Interviewer: The binder covers several helices and the N-terminal loop of an ArnR1-like winged helix-turn-helix domain-containing protein from Methanosarcinaceae, a surface mixing hydrophobic and polar side chains.

The target is: MGFVTGNTNRQKLLEMLASKGDLETSSIAKNMHLAQPSVKRLVEELVEKNLIVEKAGKCSLTELGTTIERKVQNL

The starting 86-residue minibinder is: SLEEKRAAKEEVESIERKVSEAVRNRSRNMLKSIFIEIMDFFLSLSREIRIFFIEEVKKLRDKFRGRSKIAVRYIQTAIELMEELL

Modelled complex:
């Protein structure tokens, strides 16, 4: 369950950005019911993998992040 | 390196346990999370280790043929995407 929780958060964030567009980290924290430090860590991990980009306080999917999200949703 | 290949093989073994759990629980959400884990791990690898990892994931896919058609679909889709991204 620990693994599932961590990967679930990655999945949820990618889905959220795909459906809602660009979001501030505070909005991400509210919608996912996560503390700000947890959101910061999650965002940093996904930025490092080039799945999302953080610019001017907002997060959005990269082209790669969009591709991965679309693939998983079409399953 | 041998060390990197060992780590990739250990990751596939961990993923196998997670796929078995997802199949037992009939959970597509678990399979979606596993798909994301496969891609996340792959993206951190060098090209040489990416090729090795893909072959290990193919072996994993084959273990689930006849056990879960949906698990095979998720794993196969990850393989195809990884091959596109090599």
């Amino acid at each position: 369950m620990g693994f599932v929780t961590g990967n679930t958060n990655r999945q949820k964030l990618l889905e959220m950005l795909a459906s809602k567009g660009d979001l501030e980290t505070s909005s991400i924290a509210k919608n996912m019911h996560l503390a700000q430090p947890s959101v910061k860590r999650l965002v940093e991990e996904l930025v490092e993998k080039n799945l999302i980009v953080e610019k001017a306080g907002k997060c959005s999917l990269t082209e790669l992040g969009t591709t991965i999200e679309r693939k998983v949703q079409n399953l | 390196s041998l060390e990197e290949k060992r780590a990739a093989k250990e990751e596939v073994e961990s993923i196998e346990r997670k796929v078995s759990e997802a199949v037992r629980n009939r959970s597509r959400n678990m399979l979606k999370s596993i798909f994301i884990e496969i891609m996340d791990f792959f993206l951190s690898l060098s090209r040489e280790i990416r090729i090795f990892f893909i072959e290990e994931v193919k072996k994993l896919r084959d273990k689930f043929r006849g056990r879960s058609k949906i698990a095979v679909r998720y794993i196969q889709t990850a393989i195809e995407l990884m091959e596109e991204l090599l």

Designer: All structures and binding effects here come from assessing computer models, not from measurement. Changes are always in the binder, and each mutant is compared with its parent, the best design so far.

Interviewer: Binder S33 hydrogen-bonds to target Q11, F35 lies against target K71, V72 and L75, and L43 against target L51 and L64. Would you expect S33T, F35H and L43E to destabilise the complex?

Designer: Yes, likely severely. No reliable binding arrangement emerges, perhaps because two hydrophobic contacts become polar.

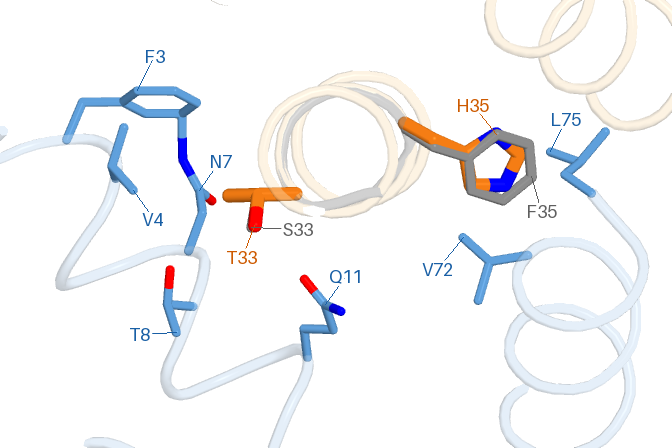
F35H and S33T near target Q11, V72 and L75, with old side chains gray, new ones orange and target residues blue. Here and below, any dashes link polar atoms that lie close in one sampled model; the text counts only contacts that most of the models share.

Interviewer: Binder K32 touches target Q11 and V72, and S33 bonds to that same glutamine. Can K32F with S33Q be regarded as beneficial?

Designer: No, the pair is predicted to be very detrimental. The binder's placement becomes uncertain, leaving no contacts to explain why.

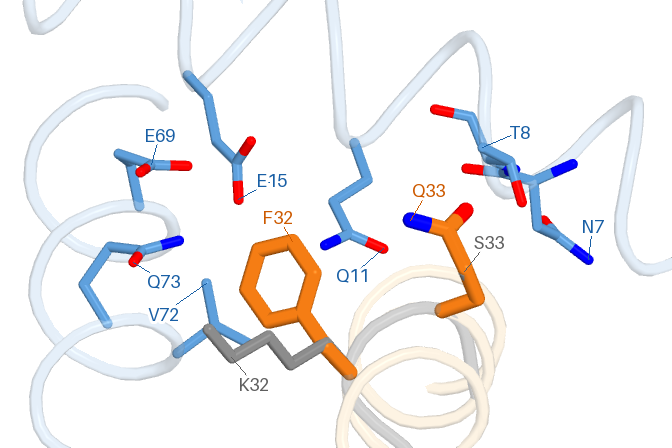
K32F and S33Q overlaid on the parent's pose, near target Q11 and V72.

Interviewer: Binder E21 grazes target M1, while S46, in a loop, has no lasting contact. What is the expected effect of E21I with S46D?

Designer: Essentially none, so the parent stays. Neither new side chain engages the target, which probably explains the tolerance.

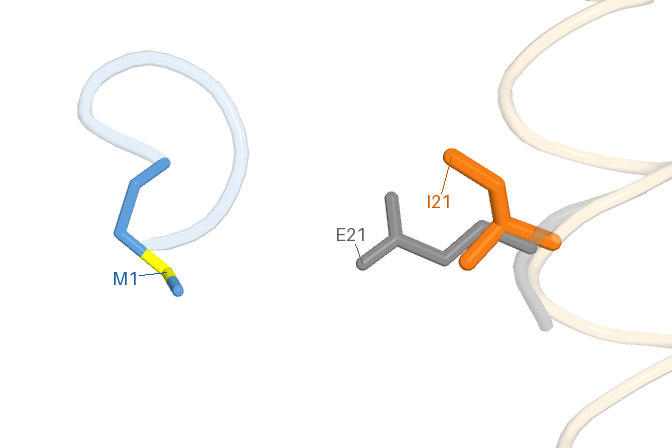
E21I beside target M1.

Interviewer: In binder helix 2, I34 meets target F3, F35 meets target K71, V72 and L75, and I36 meets target Q11. Do I34M, F35S and I36L weaken binding?

Designer: Yes, predicted binding is far weaker, with no dependable pose. Losing the aromatic ring may matter, but that change isn't isolated.

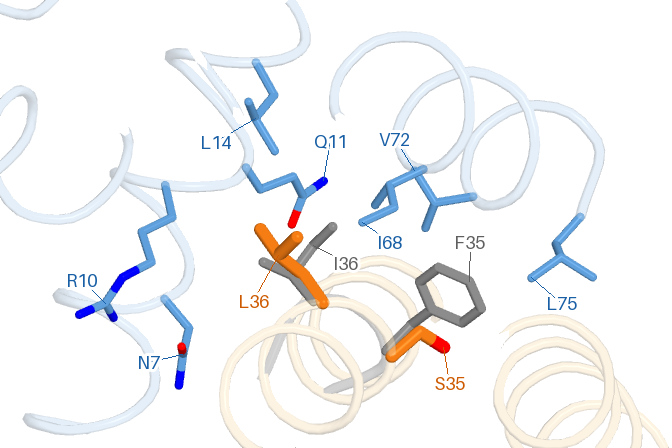
I36L and F35S overlaid on the parent's pose, near target Q11, V72 and L75.

Interviewer: Binder E37 touches target F3 and hydrogen-bonds to target N7, while D40 forms a salt bridge with target K49. Would E37Y with D40N destabilise the complex?

Designer: No, it is likely stabilised, and both changes carry forward. Y37 keeps the same partners, while N40 hydrogen-bonds to target K49 and reaches target R10. Binder S33 gains a backbone hydrogen bond to target N7. Apparently position 40 can manage without a charge.

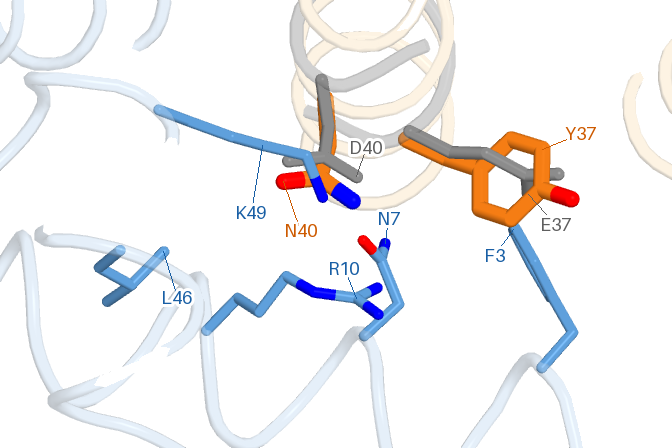
D40N and E37Y near target F3, N7, R10 and K49.

Interviewer: Binder K32 now touches target V72 and bonds to target Q73, S33 bonds to target N7, and S44 brushes target K49. Do K32N, S33Q and S44Y benefit engagement?

Designer: No, they are predicted to harm it greatly. No trustworthy pose appears, so disrupted hydrogen bonding is only a guess.

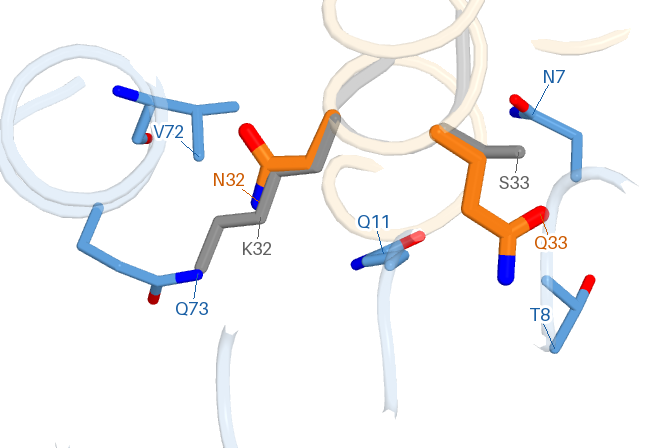
K32N and S33Q overlaid on the parent's pose, near target N7, V72 and Q73.

Interviewer: Binder Y37 rests against target F3 and N7, and F41 has no regular partner. Briefly, what should Y37D with F41Y do?

Designer: They are expected to enhance binding, and this mutant becomes the parent. D37 forms a salt bridge with target R10, while Y41 stays unengaged. Binder I36 also meets that arginine, and binder E21 reaches target F3. Charge pairing plausibly helps, though the two changes aren't separated.

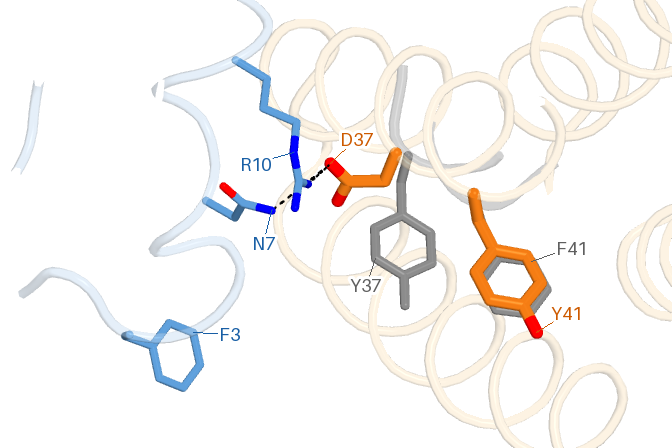
Y37D and F41Y near target F3, N7 and R10.

Interviewer: Binder N40 touches target R10 and hydrogen-bonds to target E45 and K49, while L43 covers target K49, L51 and L64. Does N40E with L43Q make a weaker binder?

Designer: Yes, much weaker in the prediction. E40 pairs with target R10 but loses those hydrogen bonds, and Q43 retains only target L64. A new salt bridge may not compensate for putting a polar amide against leucines.

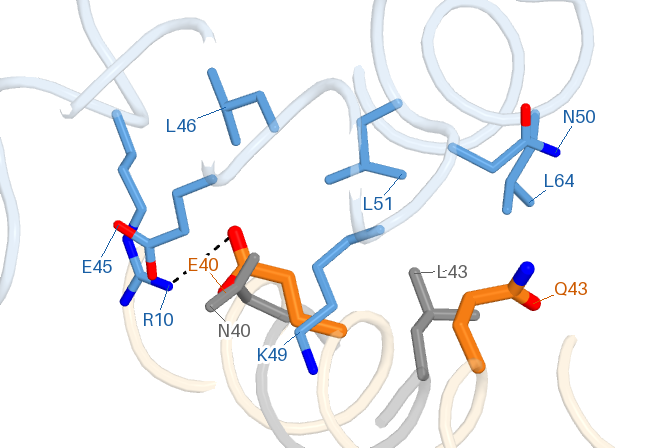
N40E and L43Q near target R10, K49, L51 and L64.

Interviewer: Binder S33 sits against target T8 and Q11, D37 pairs with target R10, and L81, in helix 4, meets target I68 and K71. Would S33E, D37L and L81F destabilise the complex?

Designer: Yes, likely by a lot. E33 takes over the salt bridge, L37 loses contact, and F81 spreads onto target L64 and T67. Binder I36 and M39 lose target L14 and I68 respectively, suggesting poorer hydrophobic seating.

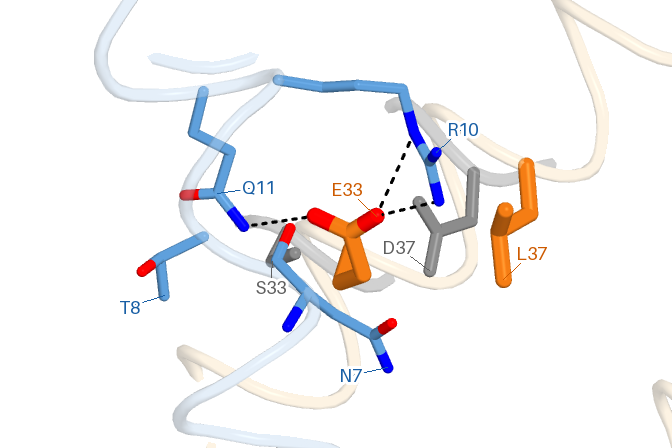
S33E and D37L near target N7, R10 and Q11.

Interviewer: Binder A7 and K18 have no consistent contacts, while N40 hydrogen-bonds to target E45 and K49. Can A7E, K18S and N40V be considered beneficial?

Designer: Yes, a benefit is predicted, and all three are kept. V40 nestles against target F3, R10 and K49, S18 skims the target's N-terminal loop, and E7 stays free. Binder E11 now touches target G2 and F3, hydrogen-bonding to the latter's backbone. A better hold on that loop may outweigh the lost asparagine bonds.

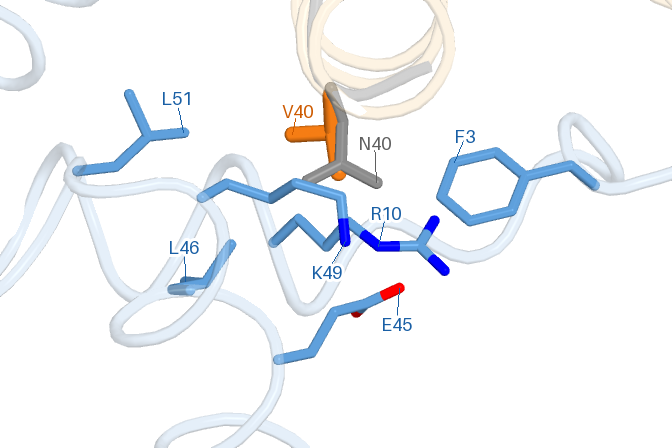
N40V near target F3, R10 and K49.

Interviewer: Besides those V40 contacts, binder Y74 touches target L75, and L81 touches target I68. What do you expect from V40D, Y74G and L81K?

Designer: Greatly diminished binding is expected, with no credible pose. Charging two hydrophobic positions and removing a ring probably costs packing, and glycine may loosen helix 4.

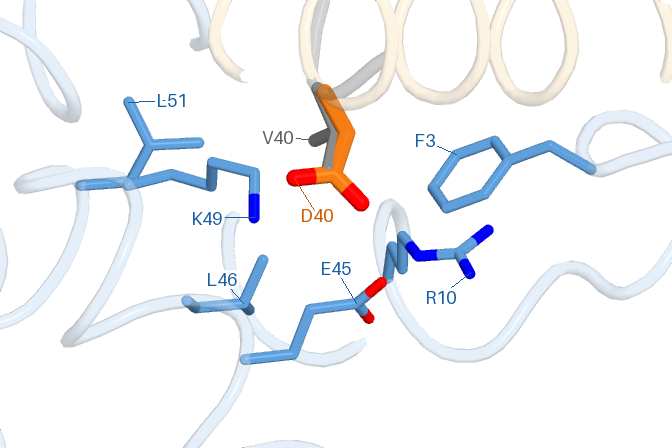
V40D overlaid on the parent's pose, near target F3, R10 and K49.

Interviewer: Binder S33 bonds to target N7's backbone and touches target T8, S44 grazes target K49, and L85 meets target L64. Do S33H, S44D and L85M weaken binding?

Designer: Yes, modelled binding falls sharply. D44 forms a salt bridge with target K49 and M85 keeps its partner, but H33 lies against target T8 and Q11 without serine's hydrogen bond. Binder E11 also loses loop contacts. Histidine may be too bulky here.

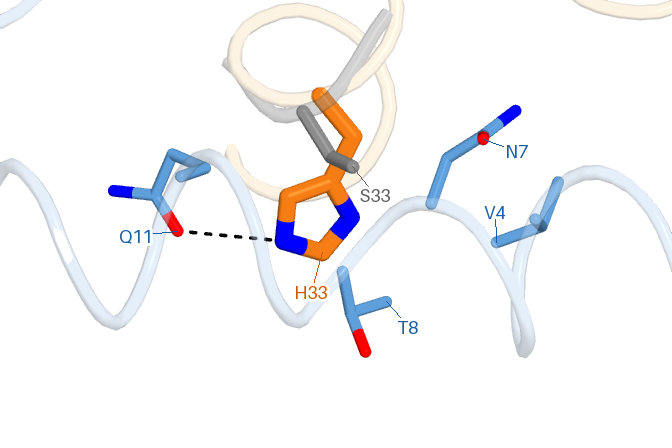
S33H near target N7, T8 and Q11.

Interviewer: Binder I36 sits among target R10, Q11, L14 and V72, and Y41 now touches target F3. Would I36R with Y41V destabilise the complex?

Designer: Yes, likely substantially. R36 makes salt bridges with target E15 and E69 but leaves target L14 and V72. V41 disengages, and binder E11 loses loop contacts. Hydrophobic fit seems worth more here than added charge pairs.

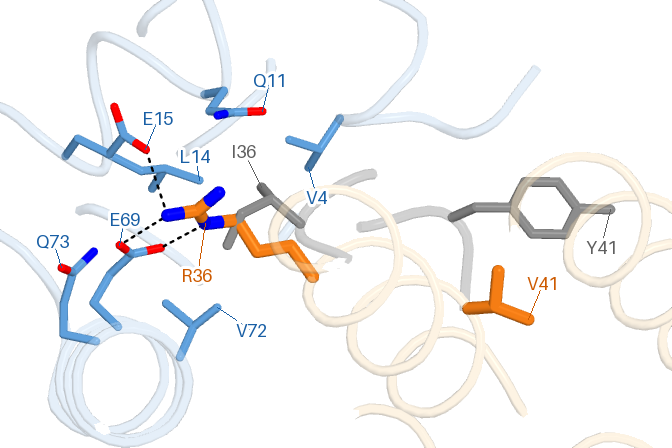
I36R and Y41V with target L14, E15, E69 and V72.

Interviewer: Binder S33 contacts target N7 and T8, V40 contacts target F3, R10 and K49, and L81 contacts target I68. Are S33L, V40W and L81Y beneficial?

Designer: No, they are computed to be strongly detrimental. L33 reaches target V4 and Q11, and both rings touch more of the target's helices. However, W40 leaves target F3, as does binder E11. The added bulk may displace that loop.

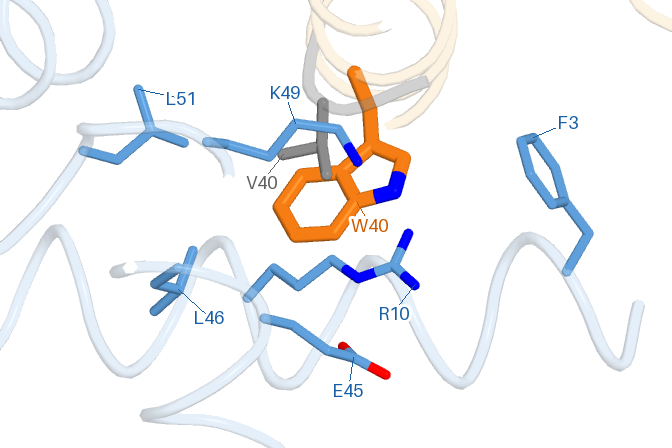
V40W near target F3, R10, L46 and K49.

Interviewer: Binder Y41 leans on target F3, and S44 only brushes target K49. What is the expected effect of Y41E with S44V?

Designer: They are expected to diminish binding. V44 settles against target K49, but E41 has no stable partner and binder E11 loses loop contacts. The tyrosine may help hold target F3 in place.

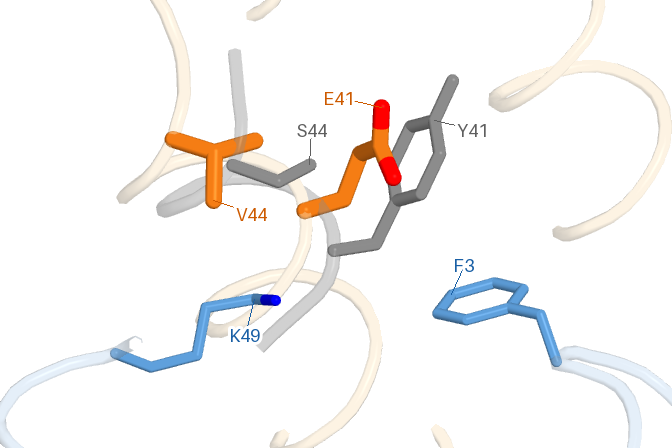
S44V and Y41E with target F3 and K49.

Interviewer: Binder D37 touches target V4 and pairs with target R10, while V40 and Y41 share target F3. Do D37E, V40A and Y41F make binding weaker?

Designer: Yes, far weaker by prediction. E37 keeps the salt bridge and touches target F3 and N7, but A40 retains only target K49 and F41 loses contact. Binder E11 loses its bonds to the loop's backbone. Together, even conservative changes seem to upset the fit.

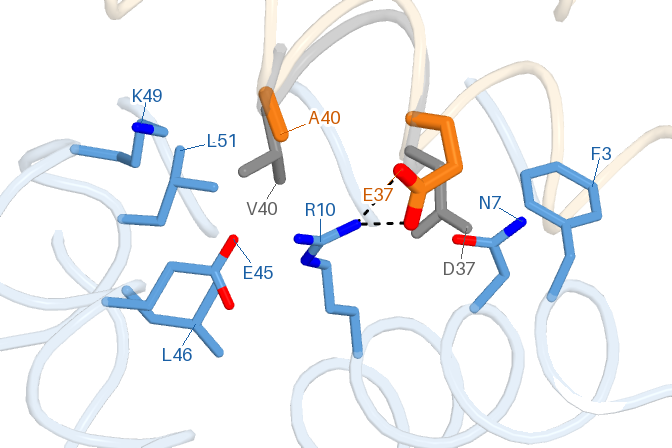
D37E and V40A near target F3, R10 and K49.

Interviewer: Which design comes out best overall?

Designer: The one carrying A7E, K18S, E37D, D40V and F41Y relative to the start, with far better predicted binding. Its sequence is: SLEEKREAKEEVESIERSVSEAVRNRSRNMLKSIFIDIMVYFLSLSREIRIFFIEEVKKLRDKFRGRSKIAVRYIQTAIELMEELL

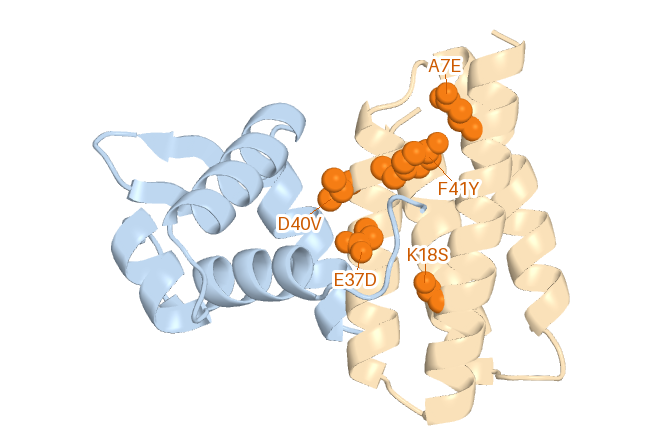
The final complex, with the target pale blue, the binder pale orange and side chains differing from the start as orange spheres.

Interviewer: What does this target want from a binder?

Designer: The predictions favor a hydrophobic face on binder helix 2, with F35, I36, M39 and L43 covering target L14, L51, L64, I68, V72 and L75, supported by binder Y74, L81 and L85. On the polar side, they favor binder D37 pairing with target R10, a small S33 bonding to target N7, and K32 reaching target Q73. They also favor holding the target's N-terminal loop, with the binder's compact V40 and aromatic Y41 against target F3, and binder E11 and S14 bonding to the loop's backbone.

Because changes come in groups, these individual preferences are inferences. The predictions argue against making the hydrophobic face polar, crowding binder positions 33 and 40, or gaining salt bridges at the expense of packing and loop contacts.